Target, the toxin ParE1/3/4 from Alphaproteobacteria: MKLRYSRGALADLEEIFSYIARDNPRAAARLVERIERVSSLIADQPYIGMVTRNARVRRFPIGNYLIVYEIDVDEVIIQYVRHGARRRPWEGER

Starting binder, a nanobody (VHH): QVQLQESGGGLVQAGGSLRLSCAASGRPFDPDIFGWFRQAPGKEREFVATIFKKGVRNYYTDSVKGRFTISRDNAKNTVYLQMNSLKPDDTAVYYCAADDDDPNDDPPNYEFDYWGQGTQVTVSS

This is the structural model for those sequences.
């Protein structure tokens, strides 16, 4: 399926990178690269993620992070990337 | 052996532009990650920008966002740094770095695998 990133997911990736890169730019780069690589695999197999309350939305864990994505007709949309233990982008300001 | 060679440094007036290049050579070498770093006299080396072979976006340190653009030519294994609106604070030796990814598992490591020898950028007032 086609892969897209929401504006929120892109902002999440930038925030995650910036947070880690203060102390470890290599680790920040490798984490973001891994998240992007796994997102492409999700686009190939969209139903491998865990179901949520929304029938079109699933999540997939990577280390301490979760990829939250939506399955639309012809595409997978990466909606958020959140840290599993500390904050949830979809729960943040709302 | 993998070798990175920077070029394009020099002296430029504040507000000016420079384009740095970094050519990767060695066999076989197809790095997933390139980065630019810089080191001003008496300071620690700092991260500037990074680009991925198949990434959706590039990443920059805050002080260069909107002024610097990283790009790459995968066919030539070359990475570029376009530096616009240069300031005296941008004066540094600029280093190219590359990381030859271990798939899926990243042990804690603070350094990229390969580094160039650096190119001097001097921005005069």
């Amino acid at each position: 399926m086609k892969l897209r990133y929401s504006r929120g997911a892109l902002a999440d990736l930038e925030e995650i990178f910036s947070y880690i890169a203060r102390d470890n730019p290599r680790a920040a780069a490798r984490l973001v690269e891994r998240i992007e690589r796994v997102s492409s695999l999700i686009a190939d197999q969209p139903y491998i993620g865990m179901v949520t309350r929304n029938a079109r939305v699933r999540r997939f864990p990577i280390g301490n992070y979760l990829i939250v994505y939506e399955i639309d007709v012809d595409e997978v949309i990466i909606q958020y990337v959140r840290h599993g233990a500390r904050r949830r982008p979809w729960e943040g300001e709302r | 052996q993998v070798q990175l060679q920077e070029s394009g440094g020099g002296l430029v007036q504040a507000g000016g532009s420079l384009r740095l290049s970094c050519a990767a050579s060695g066999r076989p070498f197809d790095p997933d990650i390139f980065g630019w770093f810089r080191q001003a006299p008496g300071k620690e080396r700092e991260f500037v920008a990074t680009i991925f072979k198949k990434g959706v976006r590039n990443y920059y340190t805050d002080s260069v966002k909107g002024r610097f653009t990283i790009s790459r030519d995968n066919a030539k294994n070359t990475v570029y740094l376009q530096m616009n609106s240069l300031k005296p604070d941008d004066t540094a030796v600029y280093y190219c770095a590359a990381d030859d990814d271990d798939p899926n598992d990243d042990p804690p490591n603070y350094e990229f695998d390969y580094w160039g020898q650096g190119t001097q950028v001097t921005v005069s007032s």

The site is mostly helical. It combines a nonpolar patch (target F17, P25, A29 and V32) with basic residues (R26, R30 and R37) and acidic ones (E14, E33 and E36). The nanobody, numbered sequentially along its chain, meets it with all three CDR loops and part of the framework. Every structure and effect reported here is computed, not measured. Each variant is built on the current lead, the best design so far, and compared with it.

## Variant 1: R57G+F112I

The binder is changed by R57G+F112I, and predicted binding is impaired. In CDR2, R57 forms a salt bridge with target E14 and a hydrogen bond to the backbone of target L10. In CDR3, F112 lies against target R26. Glycine has no side chain and isoleucine no flat ring, so either loss could matter. The variant cannot be placed reliably, and the starting design remains the lead.

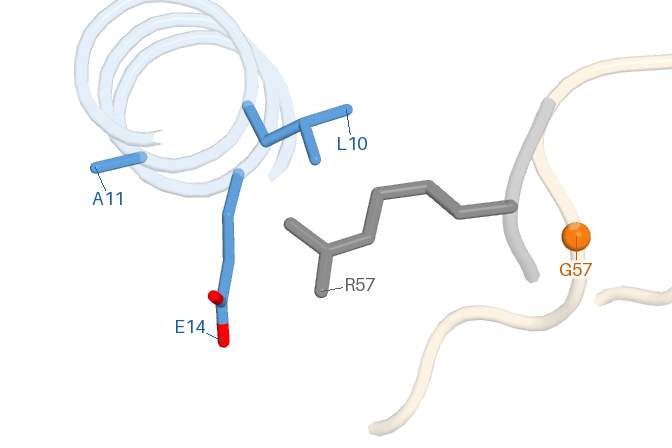
R57G near target L10, A11 and E14, with the old side chain gray, the new one orange and target residues blue. The close-ups each come from a single predicted structure, whose polar contacts are dashed; some don't hold up in repeat predictions, and the text doesn't count them.

## Variant 2: Y59R+D106G

With Y59R+D106G in the binder, predicted affinity falls. Y59, in CDR2, covers target L13, E14, F17 and V32, while D106, in CDR3, pairs with target R30. The mutations bring a charge to a largely nonpolar surface and remove a salt bridge. No dependable binding mode emerges, and both are dropped.

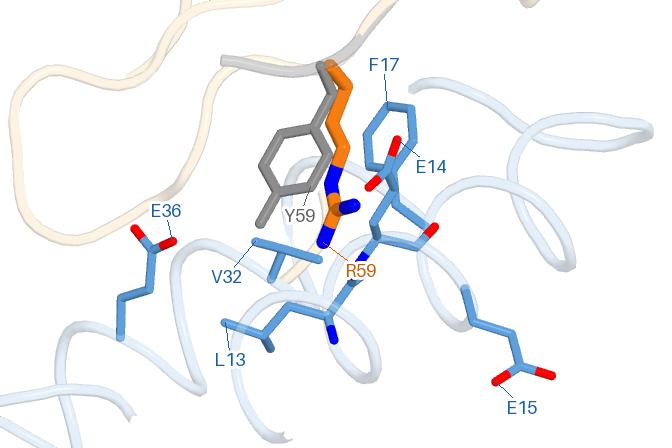
Y59R laid onto the lead's pose, with target L13, E14, E15, F17, V32 and E36.

## Variant 3: T50F

T50F is expected to strengthen the complex. At this CDR2 position threonine reaches only target F17, whereas phenylalanine spans F17, P25 and A29. The larger ring probably fills the nonpolar patch more completely, outweighing the contacts that binder F37, Y59 and Y110 lose with target P25, L13 and N24, respectively. This variant becomes the current lead.

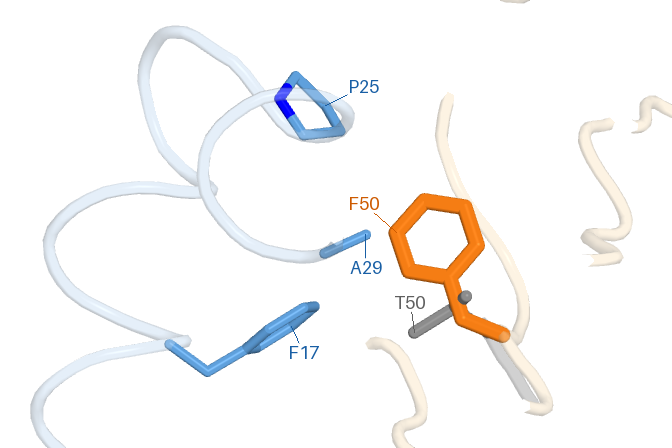
T50F with target F17, P25 and A29.

## Variant 4: Y59L+D99E

The Y59L+D99E variant is predicted to associate far less readily than the current lead. Leucine replaces the ring resting on target F17 and V32, and glutamate lengthens the CDR3 acid that bridges target R26 and R30. Although nonpolar character and charge are preserved, the binder's position becomes uncertain, suggesting that shape matters at one or both sites.

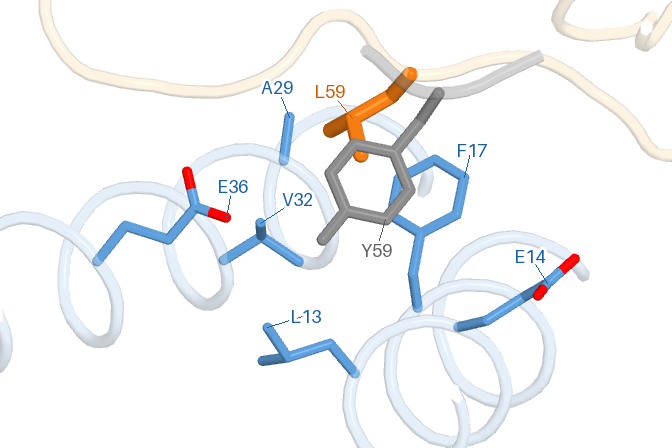
Y59L with target L13, E14, F17, A29, V32 and E36.

## Variant 5: D32E

D32E is a predicted loss for binding. In the lead, this CDR1 aspartate forms a salt bridge with target R30 but also sits close to the like charge of target E33. Glutamate loses the bridge and stays beside E33, so it appears to keep the repulsion without the compensation. The lead is unchanged.

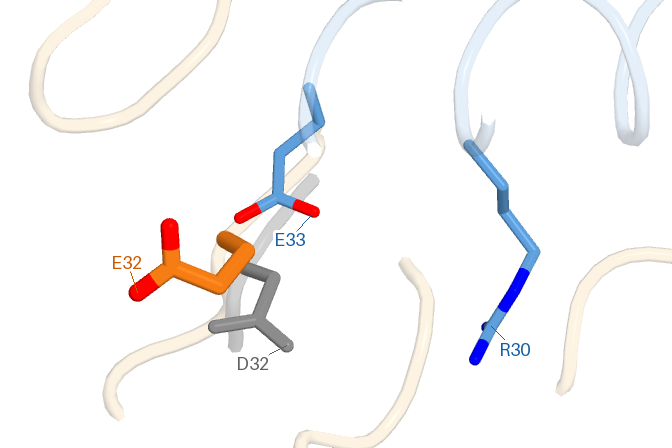
D32E with target R30 and E33.

## Variant 6: F50W+Y59E

According to the prediction, F50W+Y59E binds far worse than the current lead. Both original rings touch target F17. Tryptophan may crowd the patch, while glutamate puts a charge beside target F17 and V32. No convincing arrangement is found, and the two effects cannot be separated.

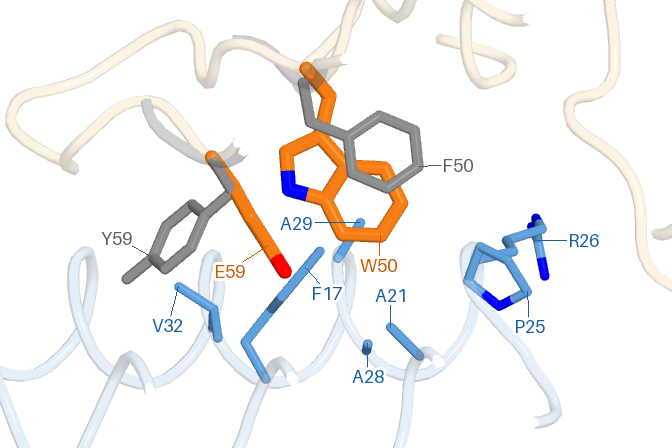
F50W+Y59E laid onto the lead's pose, with target F17, A21, P25, R26, A28, A29 and V32.

## Variant 7: Y59A

The binder is changed by Y59A alone, and a large impairment of binding is predicted. A methyl group cannot cover target F17 and V32 as tyrosine does, and the complex is no longer well defined. This single mutation indicates that the Y59 side chain is a main support of the interface.

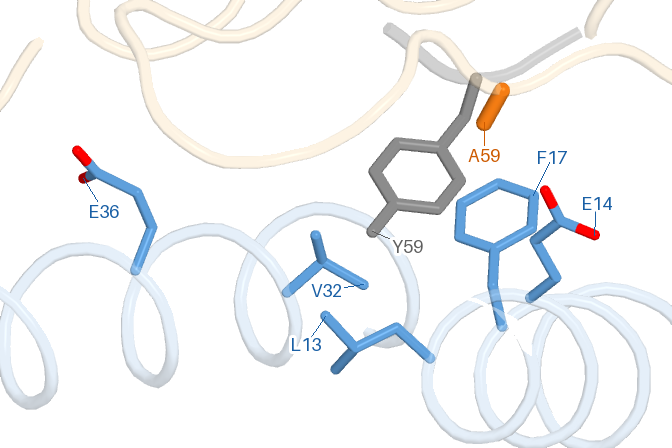
Y59A with target L13, E14, F17, V32 and E36.

## Variant 8: F112Y

When F112Y is introduced, predicted affinity falls sharply. The mutation adds only a hydroxyl to the ring lying against target R26, yet the binder cannot be positioned with confidence. There may be no room or hydrogen-bond partner for that group, though the contacts do not establish this. F112 stays.

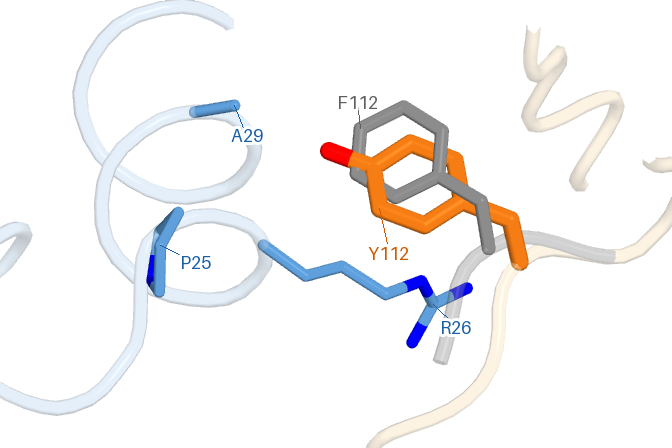
F112Y with target P25, R26 and A29.

## Variant 9: G55R+Y110S

G55R+Y110S is expected to make the complex stronger. In CDR2, G55 only grazes target E36, and arginine finds no consistent partner. In CDR3, tyrosine and serine at position 110 both just brush target R26. The contacts do not explain the gain, and neither mutation can be credited alone. Both enter the current lead.

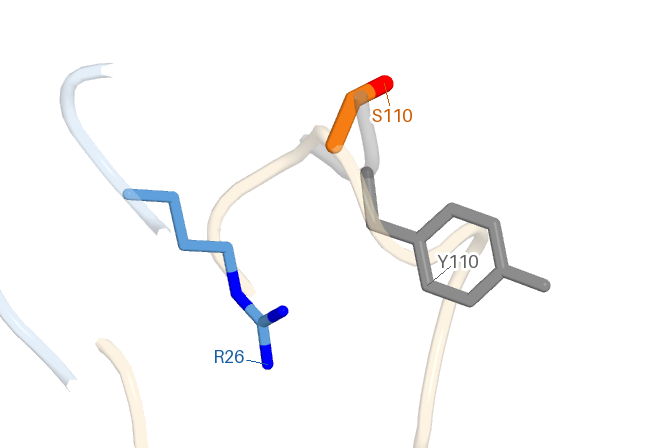
Y110S with target R26.

## Variant 10: I33W+E111Y

The I33W+E111Y variant associates far less readily than the current lead in the prediction, with no settled binding mode. I33, in CDR1, fits against target A29, R30 and E33, where tryptophan may be too bulky. E111, in CDR3, hydrogen-bonds to target R26 through the backbone. Tyrosine could keep that bond in principle, but removes a negative charge near the arginine.

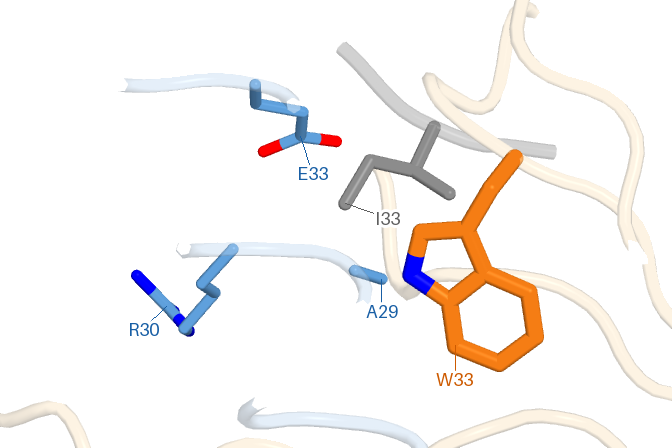
I33W with target A29, R30 and E33.

## Variant 11: I33K+F112V

I33K+F112V is a large predicted loss for binding. Lysine brings a positive charge to the contact with target A29, R30 and E33, where R30 may repel it. Valine removes the ring beside target R26. Either could account for the failure to find a reliable placement, and neither is kept.

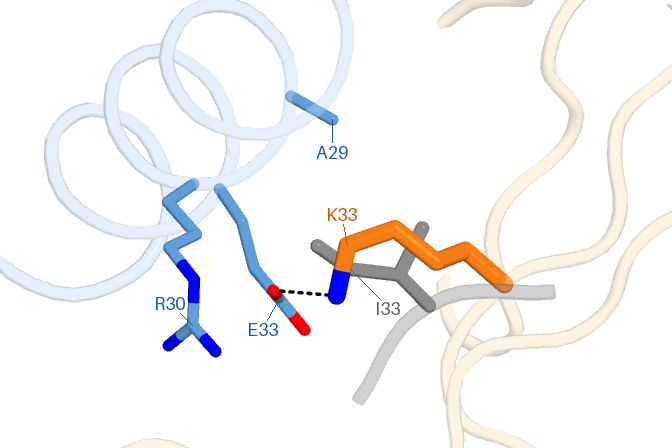
I33K with target A29, R30 and E33.

## Variant 12: F50I

By the prediction, F50I binds worse than the current lead. Isoleucine still touches target F17, P25 and A29, but the surroundings adjust. Binder F37 and R55 gain contacts, while binder D32 and I33 lose their packing with target E33, and V56 leaves target Y5. A flat ring probably fits the patch better than a branched chain, even with the same neighbors.

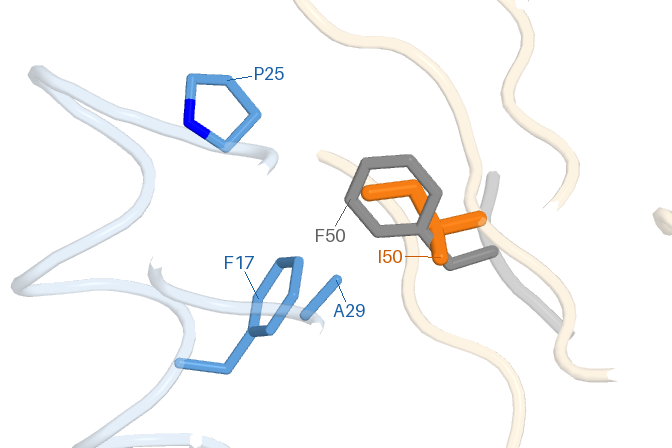
F50I with target F17, P25 and A29.

## Variant 13: D32G+Y59G

The binder is changed by D32G+Y59G, and predicted binding is severely impaired. G32 loses the bridge to target R30. G59 only skims target F17, whereas tyrosine in this lead covers target L13, E14, F17 and V32. Binder F52 gains contact with target F17, but the K65 salt bridge to target E14 disappears. The result agrees with Y59A, so it says little about glycine at position 32.

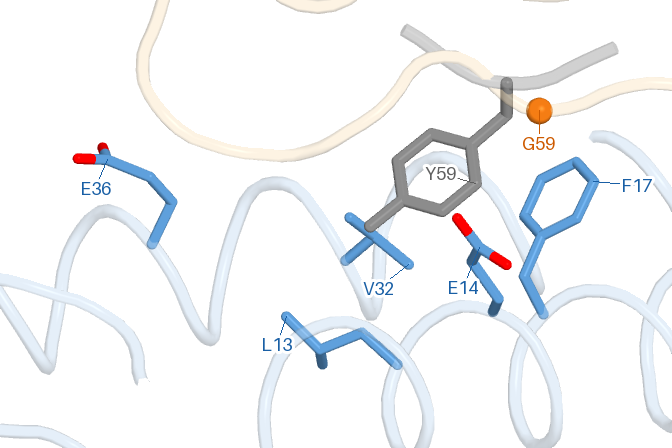
Y59G with target L13, E14, F17, V32 and E36.

## Variant 14: F50Y+S110K

With F50Y+S110K, computed affinity drops steeply and the binder's placement is unresolved. Tyrosine adds a hydroxyl at the nonpolar patch of target F17, P25 and A29, and lysine adds a positive charge near target R26. Both are plausible liabilities, but neither is tested alone.

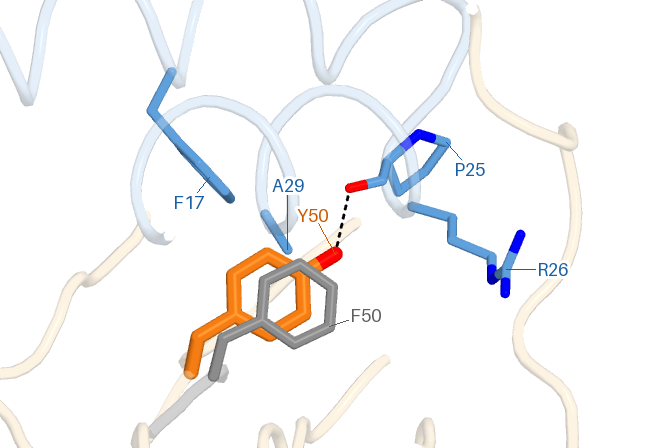
F50Y with target F17, P25, R26 and A29.

## Variant 15: D32T+R55I

D32T+R55I is expected to strengthen the complex. Threonine gives up the bridge to target R30, but replaces the like-charge approach to target E33 with a hydrogen bond. Where R55 has no steady partner, isoleucine lies against target E33, E36 and R37, presumably along their nonpolar stems. Binder D105 also gains a salt bridge with target R26, while V56 loses its packing and R57 its bond to target L10. Either mutation may contribute, and both join the current lead.

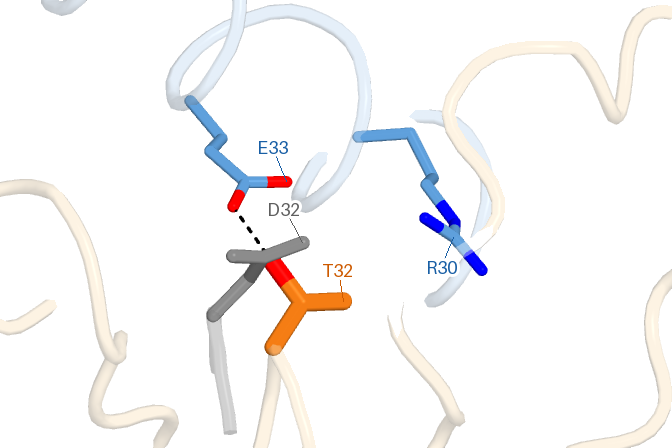
D32T with target R30 and E33.

## Variant 16: D100T

The D100T variant is predicted to associate about as readily as the current lead. D100, in CDR3, makes a backbone hydrogen bond to target R30, which threonine only grazes. Binder P107 gains contact with target R26, while the T32 hydrogen bond and D105 salt bridge are lost. With no net advantage, D100 is retained.

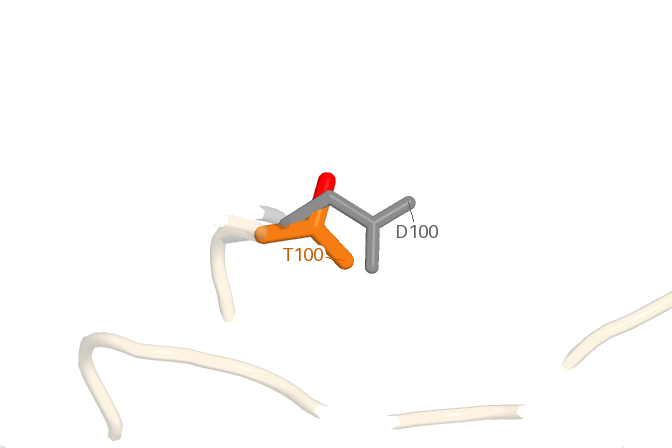
D100T, with no target residue close enough to be drawn.

## Variant 17: Y59R+D99R

Y59R+D99R is a major predicted loss for binding. Y59 now covers target E14, F17 and V32 and hydrogen-bonds to target E36, a combination that flexible arginine is unlikely to reproduce. D99R reverses the charge facing target R26 and R30, probably turning attraction into repulsion. No trustworthy model of the complex results.

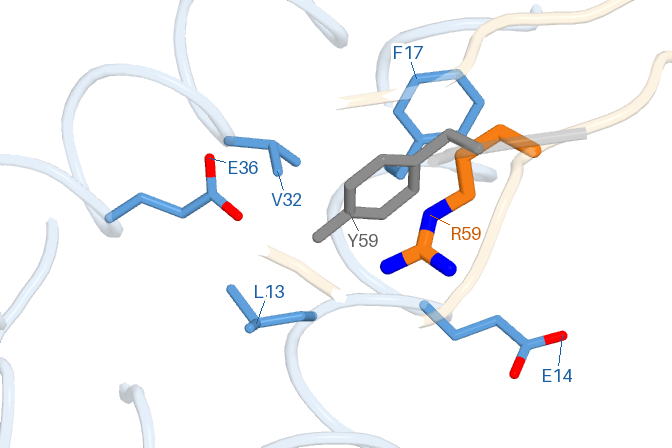
Y59R with target L13, E14, F17, V32 and E36.

## Variant 18: F52Y+F112G

According to the prediction, F52Y+F112G binds far worse than the current lead, and its orientation is uncertain. F52, in CDR2, rests on target A29 and E33 and here gains a hydroxyl. Glycine removes the ring beside target R26. Because position 112 is already sensitive to a much smaller change, F52Y need not be responsible.

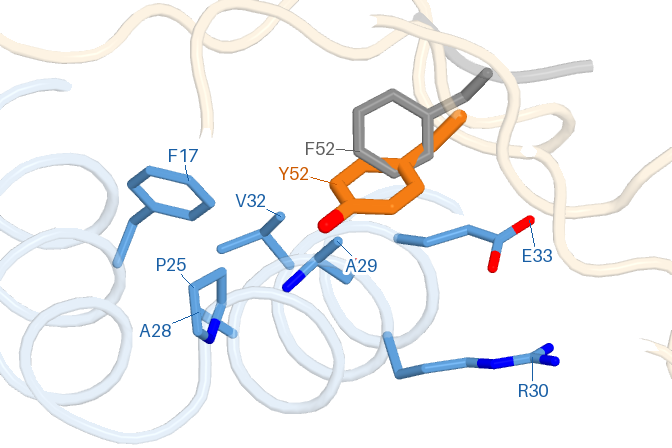
F52Y laid onto the lead's pose, with target F17, P25, A28, A29, R30, V32 and E33.

## Variant 19: I33P+F112D

The binder is changed by I33P+F112D, and a large impairment of binding is predicted. Proline touches target E33 instead of A29 and R30. Aspartate, despite its complementary charge, makes no lasting contact with target R26. The binder shifts, bringing its K54 to target E36 and S40 but breaking the T32 hydrogen bond and K65 salt bridge. The lead is unchanged.

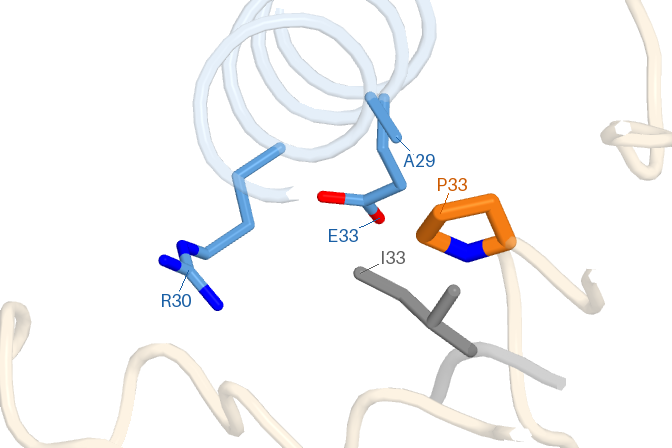
I33P with target A29, R30 and E33.

## The resulting design

The best design is variant 15, which carries D32T+T50F+G55I+Y110S relative to the start. It is predicted to bind far better than the starting nanobody, although confidence in its modelled interface is only moderate.

Final sequence: QVQLQESGGGLVQAGGSLRLSCAASGRPFDPTIFGWFRQAPGKEREFVAFIFKKIVRNYYTDSVKGRFTISRDNAKNTVYLQMNSLKPDDTAVYYCAADDDDPNDDPPNSEFDYWGQGTQVTVSS

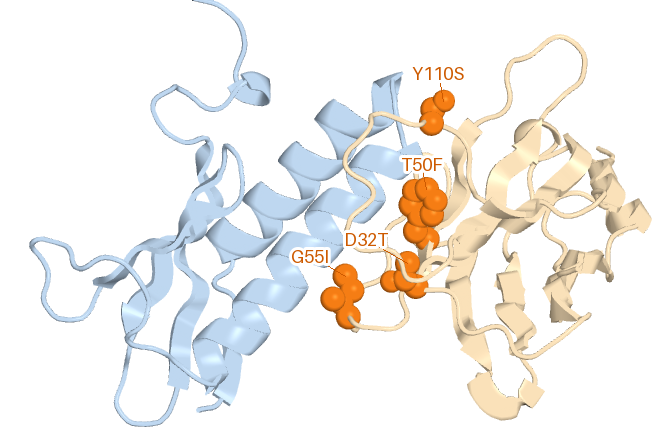
The whole final complex, with the target pale blue, the binder pale orange and side chains that differ from the start as orange spheres.

The predictions favor aromatic coverage of the target's nonpolar patch. Binder F50 spans target F17, P25 and A29, flanked by framework F37 and F47, and outperforms both threonine and isoleucine. Binder Y59 covers target F17 and V32, and every variant that replaces it fares worse. Binder I33 and F52 complete the packing around target A29, although their replacements are tested only in pairs.

At target R26 and R30, the favored arrangement combines CDR3 acids, notably D99 with D105 in support, and the F112 ring against R26. Along target E33, E36 and R37, it combines a small neutral hydrogen-bonding residue at binder position 32 with a nonpolar one at 55, a preference established only for the pair. Binder R57 and K65 supply positive partners for target E36 and E14.

The predictions argue against trimming Y59, adding even a hydroxyl to F112, or placing glutamate at binder position 32. With less certainty, because the evidence comes from paired mutations, they also disfavor extra bulk or polarity at binder positions 33 and 50, and positive charge facing target R26 and R30.